The target is a DUF1398 family protein from Flavobacterium muglaense.

Target sequence: MFTLEQIKQAYDKVKTETDFTIYINELIALGIKGYDSMVADGRVVYYSNTDYEVSTDKKYDLLAIAPTANKERFIEYLVMHEGGQSDYFTFCEQAAQCGIYKWRIDITEMTCTYITKDGDALIIEKIN

Starting minibinder sequence: GASPEELAEILETLQEIASELRAEGYTQKEIIAIIKEVIAEYVAEYGEEALSEEDIEELIYGVNSMLSRLAIFGGGQAADYKDNQ

This is the structural model for those sequences.
Amino acid sequence: MFTLEQIKQAYDKVKTETDFTIYINELIALGIKGYDSMVADGRVVYYSNTDYEVSTDKKYDLLAIAPTANKERFIEYLVMHEGGQSDYFTFCEQAAQCGIYKWRIDITEMTCTYITKDGDALIIEKIN
Amino acid sequence: GASPEELAEILETLQEIASELRAEGYTQKEIIAIIKEVIAEYVAEYGEEALSEEDIEELIYGVNSMLSRLAIFGGGQAADYKDNQ
Repeated sequence: MFTLEQIKQAYDKVKTETDFTIYINELIALGIKGYDSMVADGRVVYYSNTDYEVSTDKKYDLLAIAPTANKERFIEYLVMHEGGQSDYFTFCEQAAQCGIYKWRIDITEMTCTYITKDGDALIIEKIN
Repeated sequence: GASPEELAEILETLQEIASELRAEGYTQKEIIAIIKEVIAEYVAEYGEEALSEEDIEELIYGVNSMLSRLAIFGGGQAADYKDNQ
């Protein structure tokens, strides 16, 4: 069973997106299928093909997730963040305001999917 | 201004510098401030015509985009919350 310490040791090597792909391969070797970044509190939940999963501690005080998704507004916030116009926590607050419940890294597909409370995939980005 | 090939090479170098600073625990704001200084030194050495204002904006965007994507894909690291916690 994989542990948070093993995951942290793999991630400490990441300097570039190329290293991130290598990190993803290390996660595959640990049996990890993907991980969810929970918008409400910043926890990262690593999951497998079994019922086993492990979660980090919360990273910040609870954010309220808007009950209705706003895809157009979220795209604007995502573009602003990628352009350096907002820091990461501000982006998390904006994601919450737009109804984003979590975003999921799928290791097999190499995708990041932004997901609403209802489980709808609002946006899918390629990692590589 | 720089050619597309020259701009890509400069961006790659800036991204390498940024990634090393991130690994040392610098915040994204701190990294971009340093990257701006590196760009200013490059222009001082090679002349104002070496990089247009648009070239400089593209370089800064490319570094910001890399850093922002690493934070999202990693689910946040301690430095990602430093300025807001």

Every structure and every change in binding here comes from a computer model's assessment of the interface, not from measurement.

We begin with a candidate that makes four substitutions in the binder: p.Ile60Leu, p.Met66Phe, p.Ser68Asn and p.Phe73Leu. Predicted binding is essentially unchanged. Phe66 spreads over target residues Val14 to Glu17 and Phe20, Asn68 adds a hydrogen bond to the backbone of target Ser86, and Leu73 trades target Cys112 for Tyr23. Position 60 stays off the interface. Meanwhile, binder Arg69 loses its salt bridge to target Glu125. Gains and losses may cancel, and we keep the starting design.

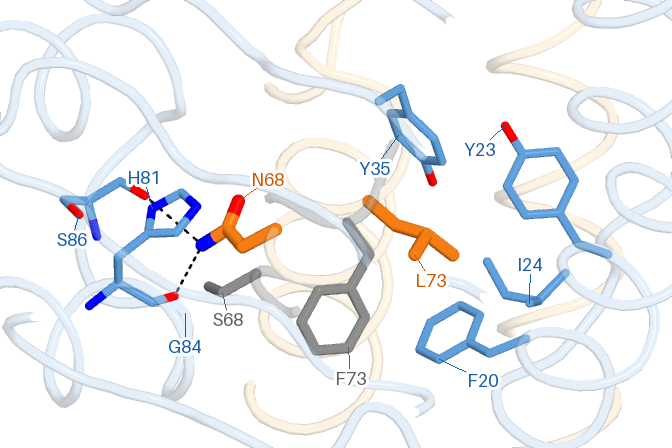
Binder p.Phe73Leu and p.Ser68Asn near target Phe20, Tyr35 and His81, with old side chains gray, new ones orange and target residues blue. Each close-up shows one of several predicted models, with close polar atoms joined by dashes; a bond that most other predictions lack is treated as absent in the text.

Now take p.Phe73Leu alone. This candidate is predicted to bind better. Like the phenylalanine in the binder's third helix, leucine rests against target Phe20 and Ile127 and hydrogen-bonds through its backbone to Tyr35, though it no longer reaches Cys112. Binder Gly75 gains a backbone hydrogen bond to target Tyr88. Perhaps the smaller hydrophobic side chain lets the following loop settle. This becomes the best design so far.

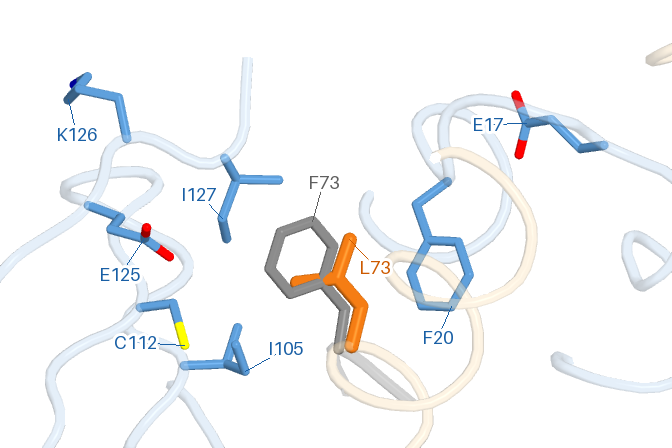
Binder p.Phe73Leu among target Phe20, Cys112 and Ile127.

To that design we add p.Gly74Leu, p.Gln77Glu and p.Ala79Phe, and predicted binding stays about level. Leu74 meets target Tyr11, Val14, Phe20 and Tyr23, where glycine hardly made contact. Phe79 finds a patch around target Leu4, Ile7 and Tyr11, and position 77 moves from target Tyr11 to Tyr88. But the binder shifts, and its Arg69 loses salt bridges to target Glu82 and Glu125, possibly offsetting the new packing. The set is not kept.

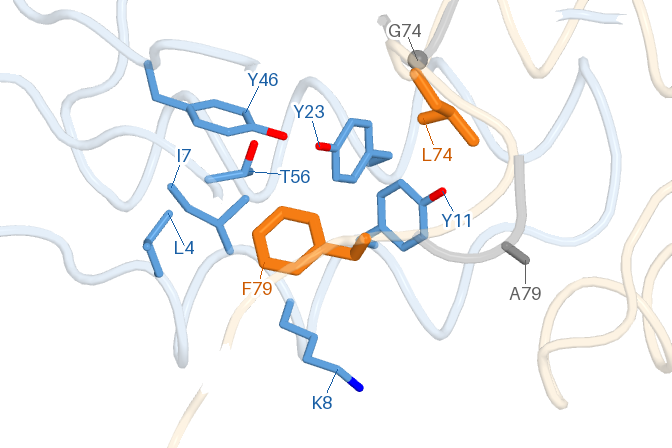
Binder p.Ala79Phe and p.Gly74Leu near target Ile7, Tyr11 and Tyr23, with the old binder laid onto the new pose.

The combination of p.Ala23Gln, p.Gly76Met and p.Gln77Ile is expected to be a much weaker binder. Position 23 leaves target Lys15 for Asp12 and Val14, and Ile77 lies against target Lys8 and Tyr11. Met76 finds no lasting partner, and the backbone hydrogen bonds from binder positions 75 and 76 to target Lys59 both disappear. Glycine allows backbone shapes that other residues resist, so the loop is a plausible culprit.

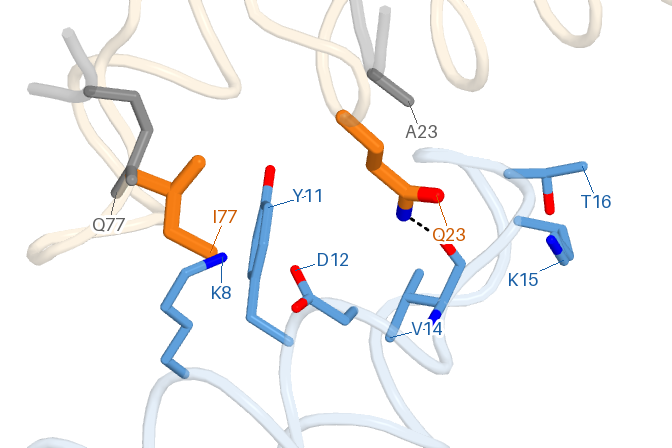
Binder p.Gln77Ile and p.Ala23Gln near target Lys8, Tyr11, Asp12 and Lys15.

Next come p.Gln15Asn, p.Ser19Leu, p.Ala23Asp and p.Met66Glu, which together reduce predicted binding. Asp23, in the binder's first helix, does form a salt bridge with target Lys15. However, Leu19 cannot make serine's hydrogen bond to the backbone of target Thr16, and Asn15 and Glu66 offer little contact. The binder shifts, again breaking Arg69's salt bridges. One new charge pair apparently cannot make up for all that.

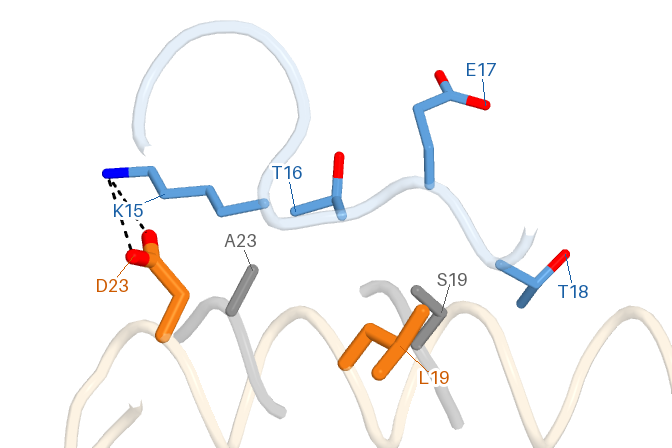
Binder p.Ser19Leu and p.Ala23Asp beside target Lys15 to Thr18.

What about p.Ala79Phe by itself? It underperforms in silico. This time the ring, like the alanine it replaces, has no stable contact with the target, while binder Asp80 and Tyr81 come away from target Tyr88. Whether the ring reaches a partner seems to depend on the surrounding loop.

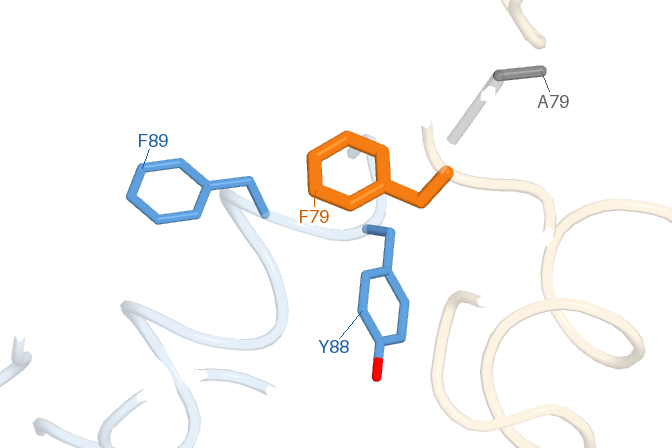
Binder p.Ala79Phe with target Tyr88 and Phe89.

Our next candidate carries p.Gly76Trp, p.Asp80Leu and p.Asn84Tyr, and is predicted to bind far worse. Trp76 gives up glycine's backbone hydrogen bond to target Lys59 and only grazes Tyr11. Position 80 loses target Tyr88. Tyr84 gains packing against target Lys59, Tyr60 and Phe89, but the binder as a whole is displaced. The blame cannot be pinned on one substitution.

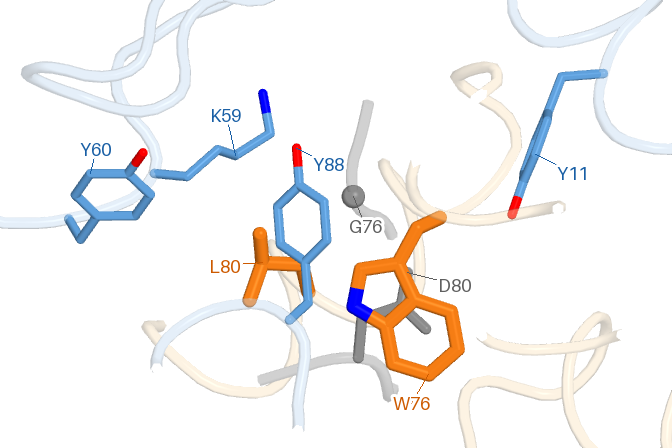
Binder p.Gly76Trp and p.Asp80Leu near target Tyr11, Lys59 and Tyr88.

A single substitution in the third helix, p.Ala71Pro, is predicted to weaken binding sharply. Proline sits against target Tyr88 just as alanine did. The losses lie elsewhere: hydrogen bonds from binder Arg22 to target Tyr11, binder Ser65 to target Glu82, and binder Arg69 to target Lys126. Proline restricts the backbone and lacks an amide hydrogen, so in this sequence it may disturb how the helix sits.

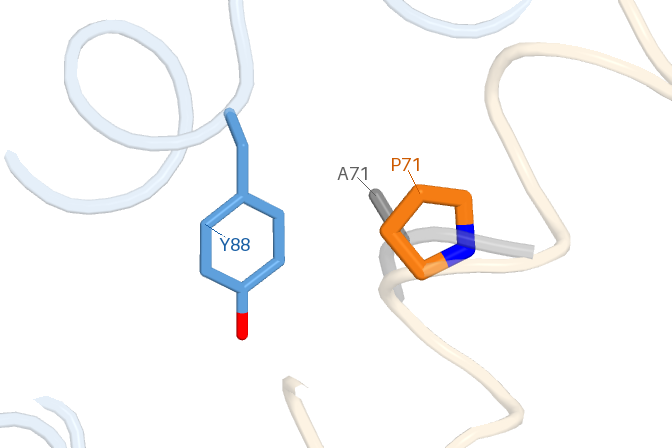
Binder p.Ala71Pro beside target Tyr88.

With p.Arg22Lys, p.Ala23Met and p.Gly76Leu, predicted binding is greatly reduced. Lysine keeps arginine's charge but not its hydrogen bond to target Tyr11, and Met23 moves from target Lys15 to Asp12. In a shifted pose, Leu76 reaches target Ile7 and Lys8, while binder positions 75 and 76 both let go of target Lys59. Once more, a side chain at 76 accompanies lost backbone bonding.

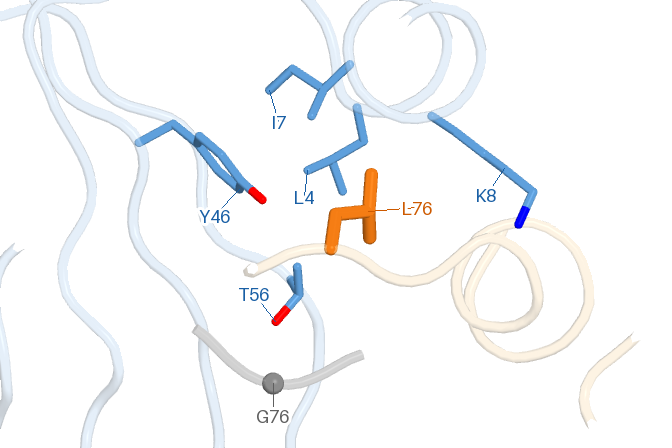
Binder p.Gly76Leu near target Ile7 and Lys8, with the old binder laid onto the new pose.

Now consider p.Leu73Ile, p.Gly75Ser and p.Gly76Ile. This candidate underperforms badly in silico. Ile73 keeps target Phe20 but loses Ile127. Ser75 hydrogen-bonds to target Ser37 and Ile76 leans on target Tyr11, replacing the glycines' backbone bonds to target Lys59 and Tyr88. Binder Tyr81 also leaves target Lys59 and Tyr60, suggesting that the disturbance travels along the loop.

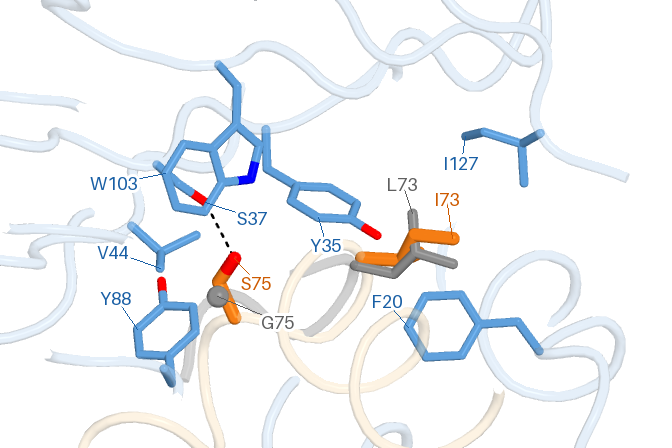
Binder p.Leu73Ile and p.Gly75Ser near target Phe20, Ser37 and Ile127.

Removing just a methyl group, with p.Ala78Gly, is predicted to weaken binding. Neither residue holds on to the target. Around it, the hydrogen bond to target Tyr88 passes from binder Gly75 to Gly76, and binder Ala79 replaces Asp80 against that ring. These exchanges do not clearly explain the result.

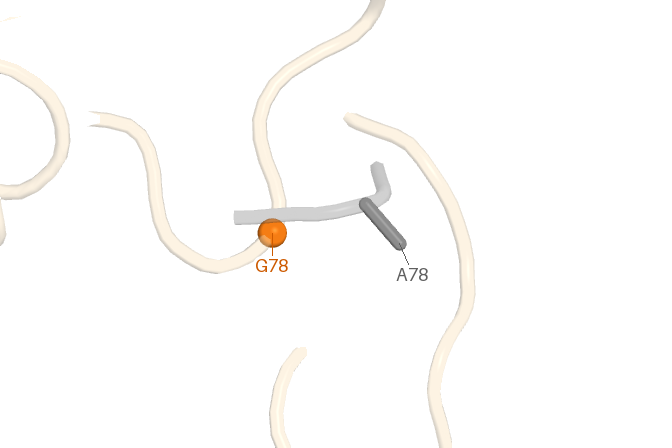
Binder p.Ala78Gly, with no target residue close enough to be drawn.

The candidate with p.Gly75His is expected to be a weaker binder. Histidine packs against target Tyr11, Phe20 and Tyr23 and makes a backbone hydrogen bond to Tyr11, but abandons glycine's bonds to target Lys59 and Tyr88. Since this substitution stands alone, it is direct support for glycine here, probably because it lets the backbone approach the target closely.

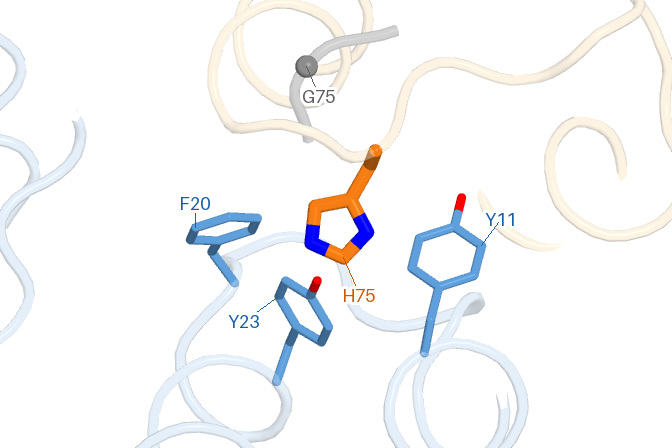
Binder p.Gly75His near target Tyr11, Phe20 and Tyr23, with the old binder laid onto the new pose.

Next we combine p.Leu70Phe, p.Gln77Glu, p.Ala78Gly and p.Ala79Phe, and predicted binding is improved. Phe70 stays on target Phe20, as leucine did, while Glu77 and Gly78 touch the target only lightly. Phe79 now lies against target Ile7, Lys8 and Tyr11. Binder Arg22 switches from target Tyr11 to the backbone of Lys15 and Glu17, and binder Arg69 loses its salt bridges, so those are evidently dispensable. The substitutions at 78 and 79 each failed alone; perhaps the altered loop now delivers the ring to its patch. All four are carried forward in the best design so far.

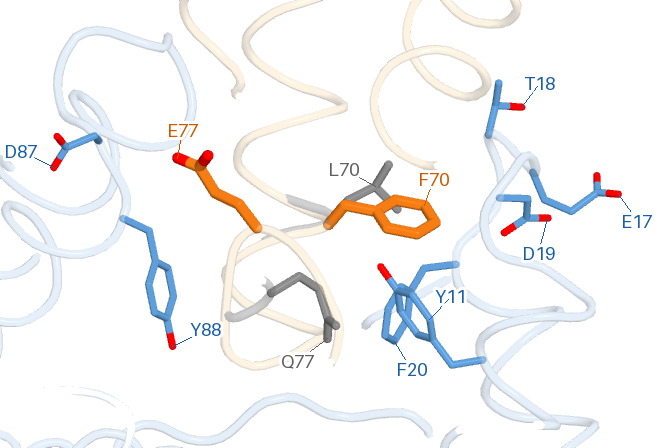
Binder p.Leu70Phe and p.Gln77Glu near target Tyr11, Phe20 and Tyr88.

On this new background, p.Arg22Met, p.Ala23Leu and p.Asn64Met are predicted to weaken binding greatly. Methionine cannot reproduce Arg22's hydrogen bonds to the backbone of target Lys15 and Glu17. Leu23 moves from target Lys15 to Tyr11 and Asp12, while Met64 keeps asparagine's contact with target Gly84. Losing the arginine's polar grip is a likely cause, though it is not isolated.

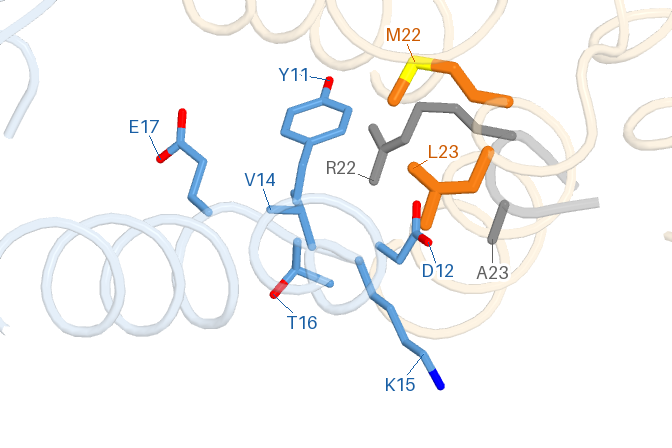
Binder p.Ala23Leu and p.Arg22Met near target Tyr11, Asp12, Lys15 and Glu17.

We return to p.Ala71Pro, alone on the updated design, and it is predicted to bind much worse. Contact with target Tyr88 again survives. Binder Phe70 gains target Val14, but binder Arg22 loses its hydrogen bonds and Ala23 leaves target Lys15. As before, the effect appears to spread to the binder's first helix.

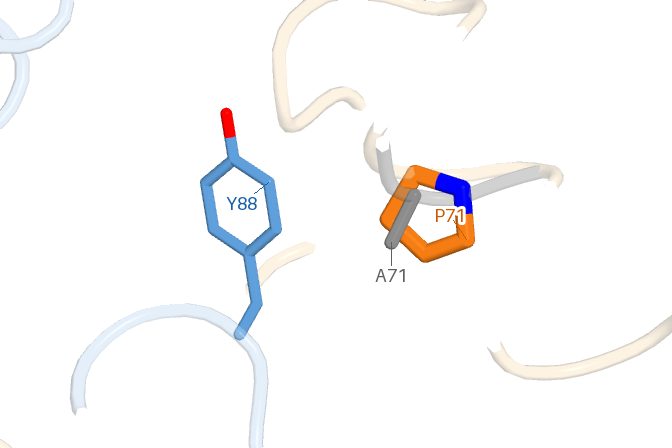
Binder p.Ala71Pro next to target Tyr88.

The next candidate has p.Ser3Thr, p.Phe70Leu, p.Ala71Ser and p.Leu73Arg. It is expected to be a far weaker binder. Position 3 stays clear of the target, Leu70 slips from target Phe20 to Thr16 and Glu17, and Ser71 only brushes target Tyr88. Arg73 retains target Phe20 and Ile127 and adds a salt bridge to Glu17, but the pose changes. Putting a charge in this hydrophobic site may cost more than the bridge returns.

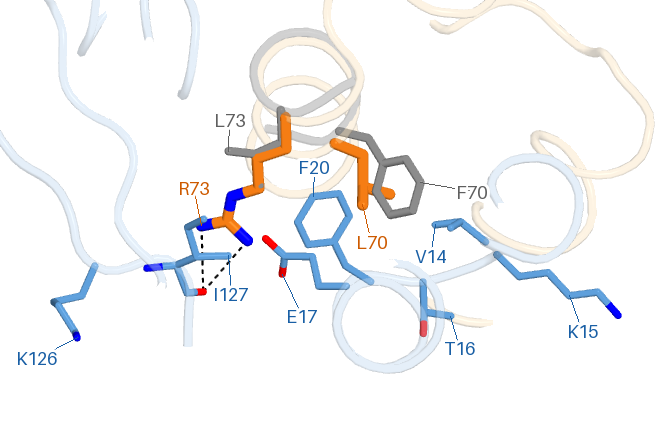
Binder p.Leu73Arg and p.Phe70Leu near target Glu17, Phe20 and Ile127.

Near the end of the binder's chain, p.Lys82Arg underperforms in silico. Lysine formed a salt bridge with target Asp57, whereas arginine merely skims target Lys58 and Lys59. The charge is the same, so the difference presumably lies in where the side chain places it.

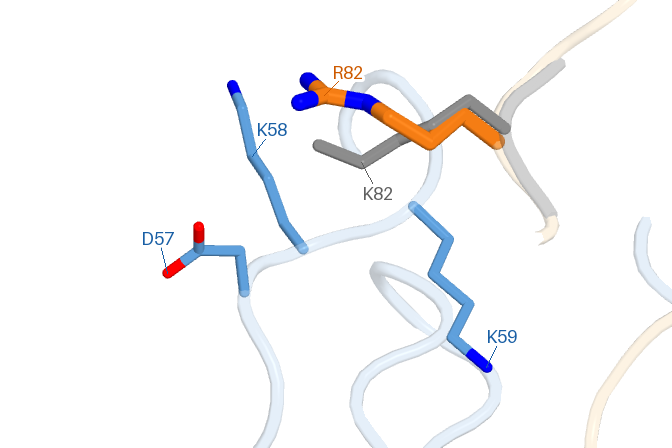
Binder p.Lys82Arg beside target Asp57, Lys58 and Lys59.

Now we put together p.Ala71Pro, p.Gly74Leu and p.Phe79Trp. This candidate outperforms the best design so far in silico. Pro71 remains on target Tyr88. Leu74 packs against target Tyr11, Phe20 and Tyr23, where glycine had only glancing contacts. Trp79 keeps phenylalanine's partners and extends to target Leu4 and Thr56. Binder Arg22 exchanges its hydrogen bonds for a salt bridge with target Glu17, which binder Ser19 also engages. The added packing may compensate for the proline, or favor a geometry that suits it; we cannot separate these effects. All three are kept.

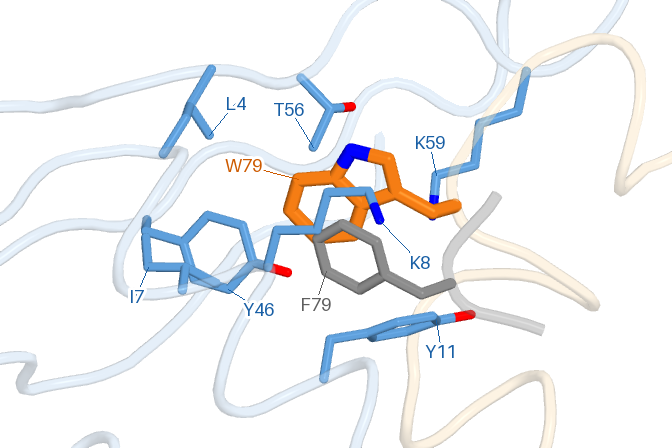
Binder p.Phe79Trp among target Leu4, Ile7, Lys8, Tyr11 and Thr56.

Then come p.Asn64Arg, p.Phe70Asn, p.Leu73Asn and p.Asn84Gln, and predicted binding is severely reduced. No reliable bound arrangement emerges, so we can only describe the old contacts. Asn64 lay against target Gly83 and Gly84, and Asn84 against target Lys59. Phe70 and Leu73 both packed on target Phe20, and making them small and polar plausibly removes the hydrophobic center of the interface.

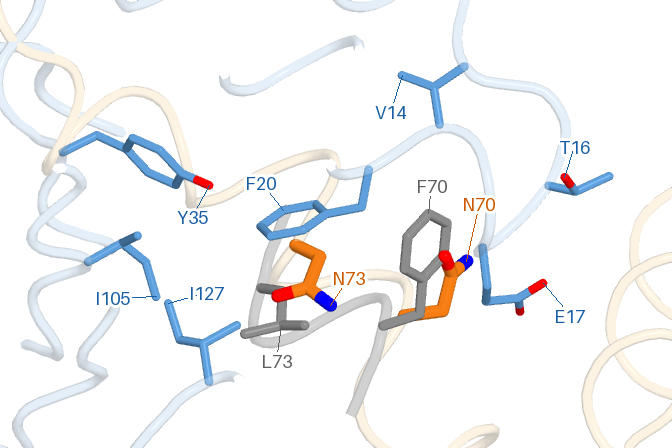
Binder p.Phe70Asn and p.Leu73Asn near target Phe20 and Ile127, with the variant laid onto the earlier design's pose.

The best design overall therefore carries p.Leu70Phe, p.Ala71Pro, p.Phe73Leu, p.Gly74Leu, p.Gln77Glu, p.Ala78Gly and p.Ala79Trp relative to the start. It is predicted to bind far better than the starting design, with a confidently modelled interface.

Final sequence: GASPEELAEILETLQEIASELRAEGYTQKEIIAIIKEVIAEYVAEYGEEALSEEDIEELIYGVNSMLSRFPILLGGEGWDYKDNQ

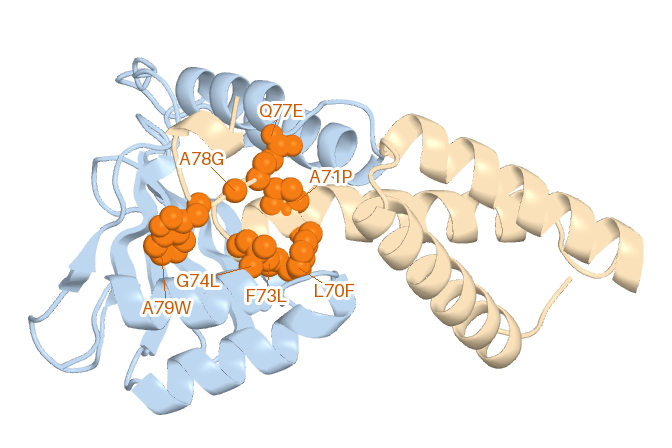
The whole final complex, with the target pale blue, the binder pale orange and side chains that differ from the start as orange spheres.

So what does this target want? The predictions favor hydrophobic side chains at the end of the binder's third helix: Phe70, Leu73 and Leu74 around target Phe20, and Ile72, never varied, against target Tyr88, Phe91 and Trp103. They favor glycines at binder positions 75 and 76, with the loop backbone bonding to target Lys59, followed by a large aromatic at 79 that reaches target Leu4, Ile7 and Tyr11. At the edges, they favor keeping binder Ser19 and Arg22 as polar partners for target Glu17, and lysine over arginine at 82.

They argue against polar or charged residues at binder positions 70 and 73, and against enlarging 23, 75 or 76, although most of that evidence comes from combined substitutions. And they favor Pro71, Gly78 and the aromatic at 79 only in the company of other changes, since proline, glycine and phenylalanine at those positions each reduce predicted binding when introduced alone.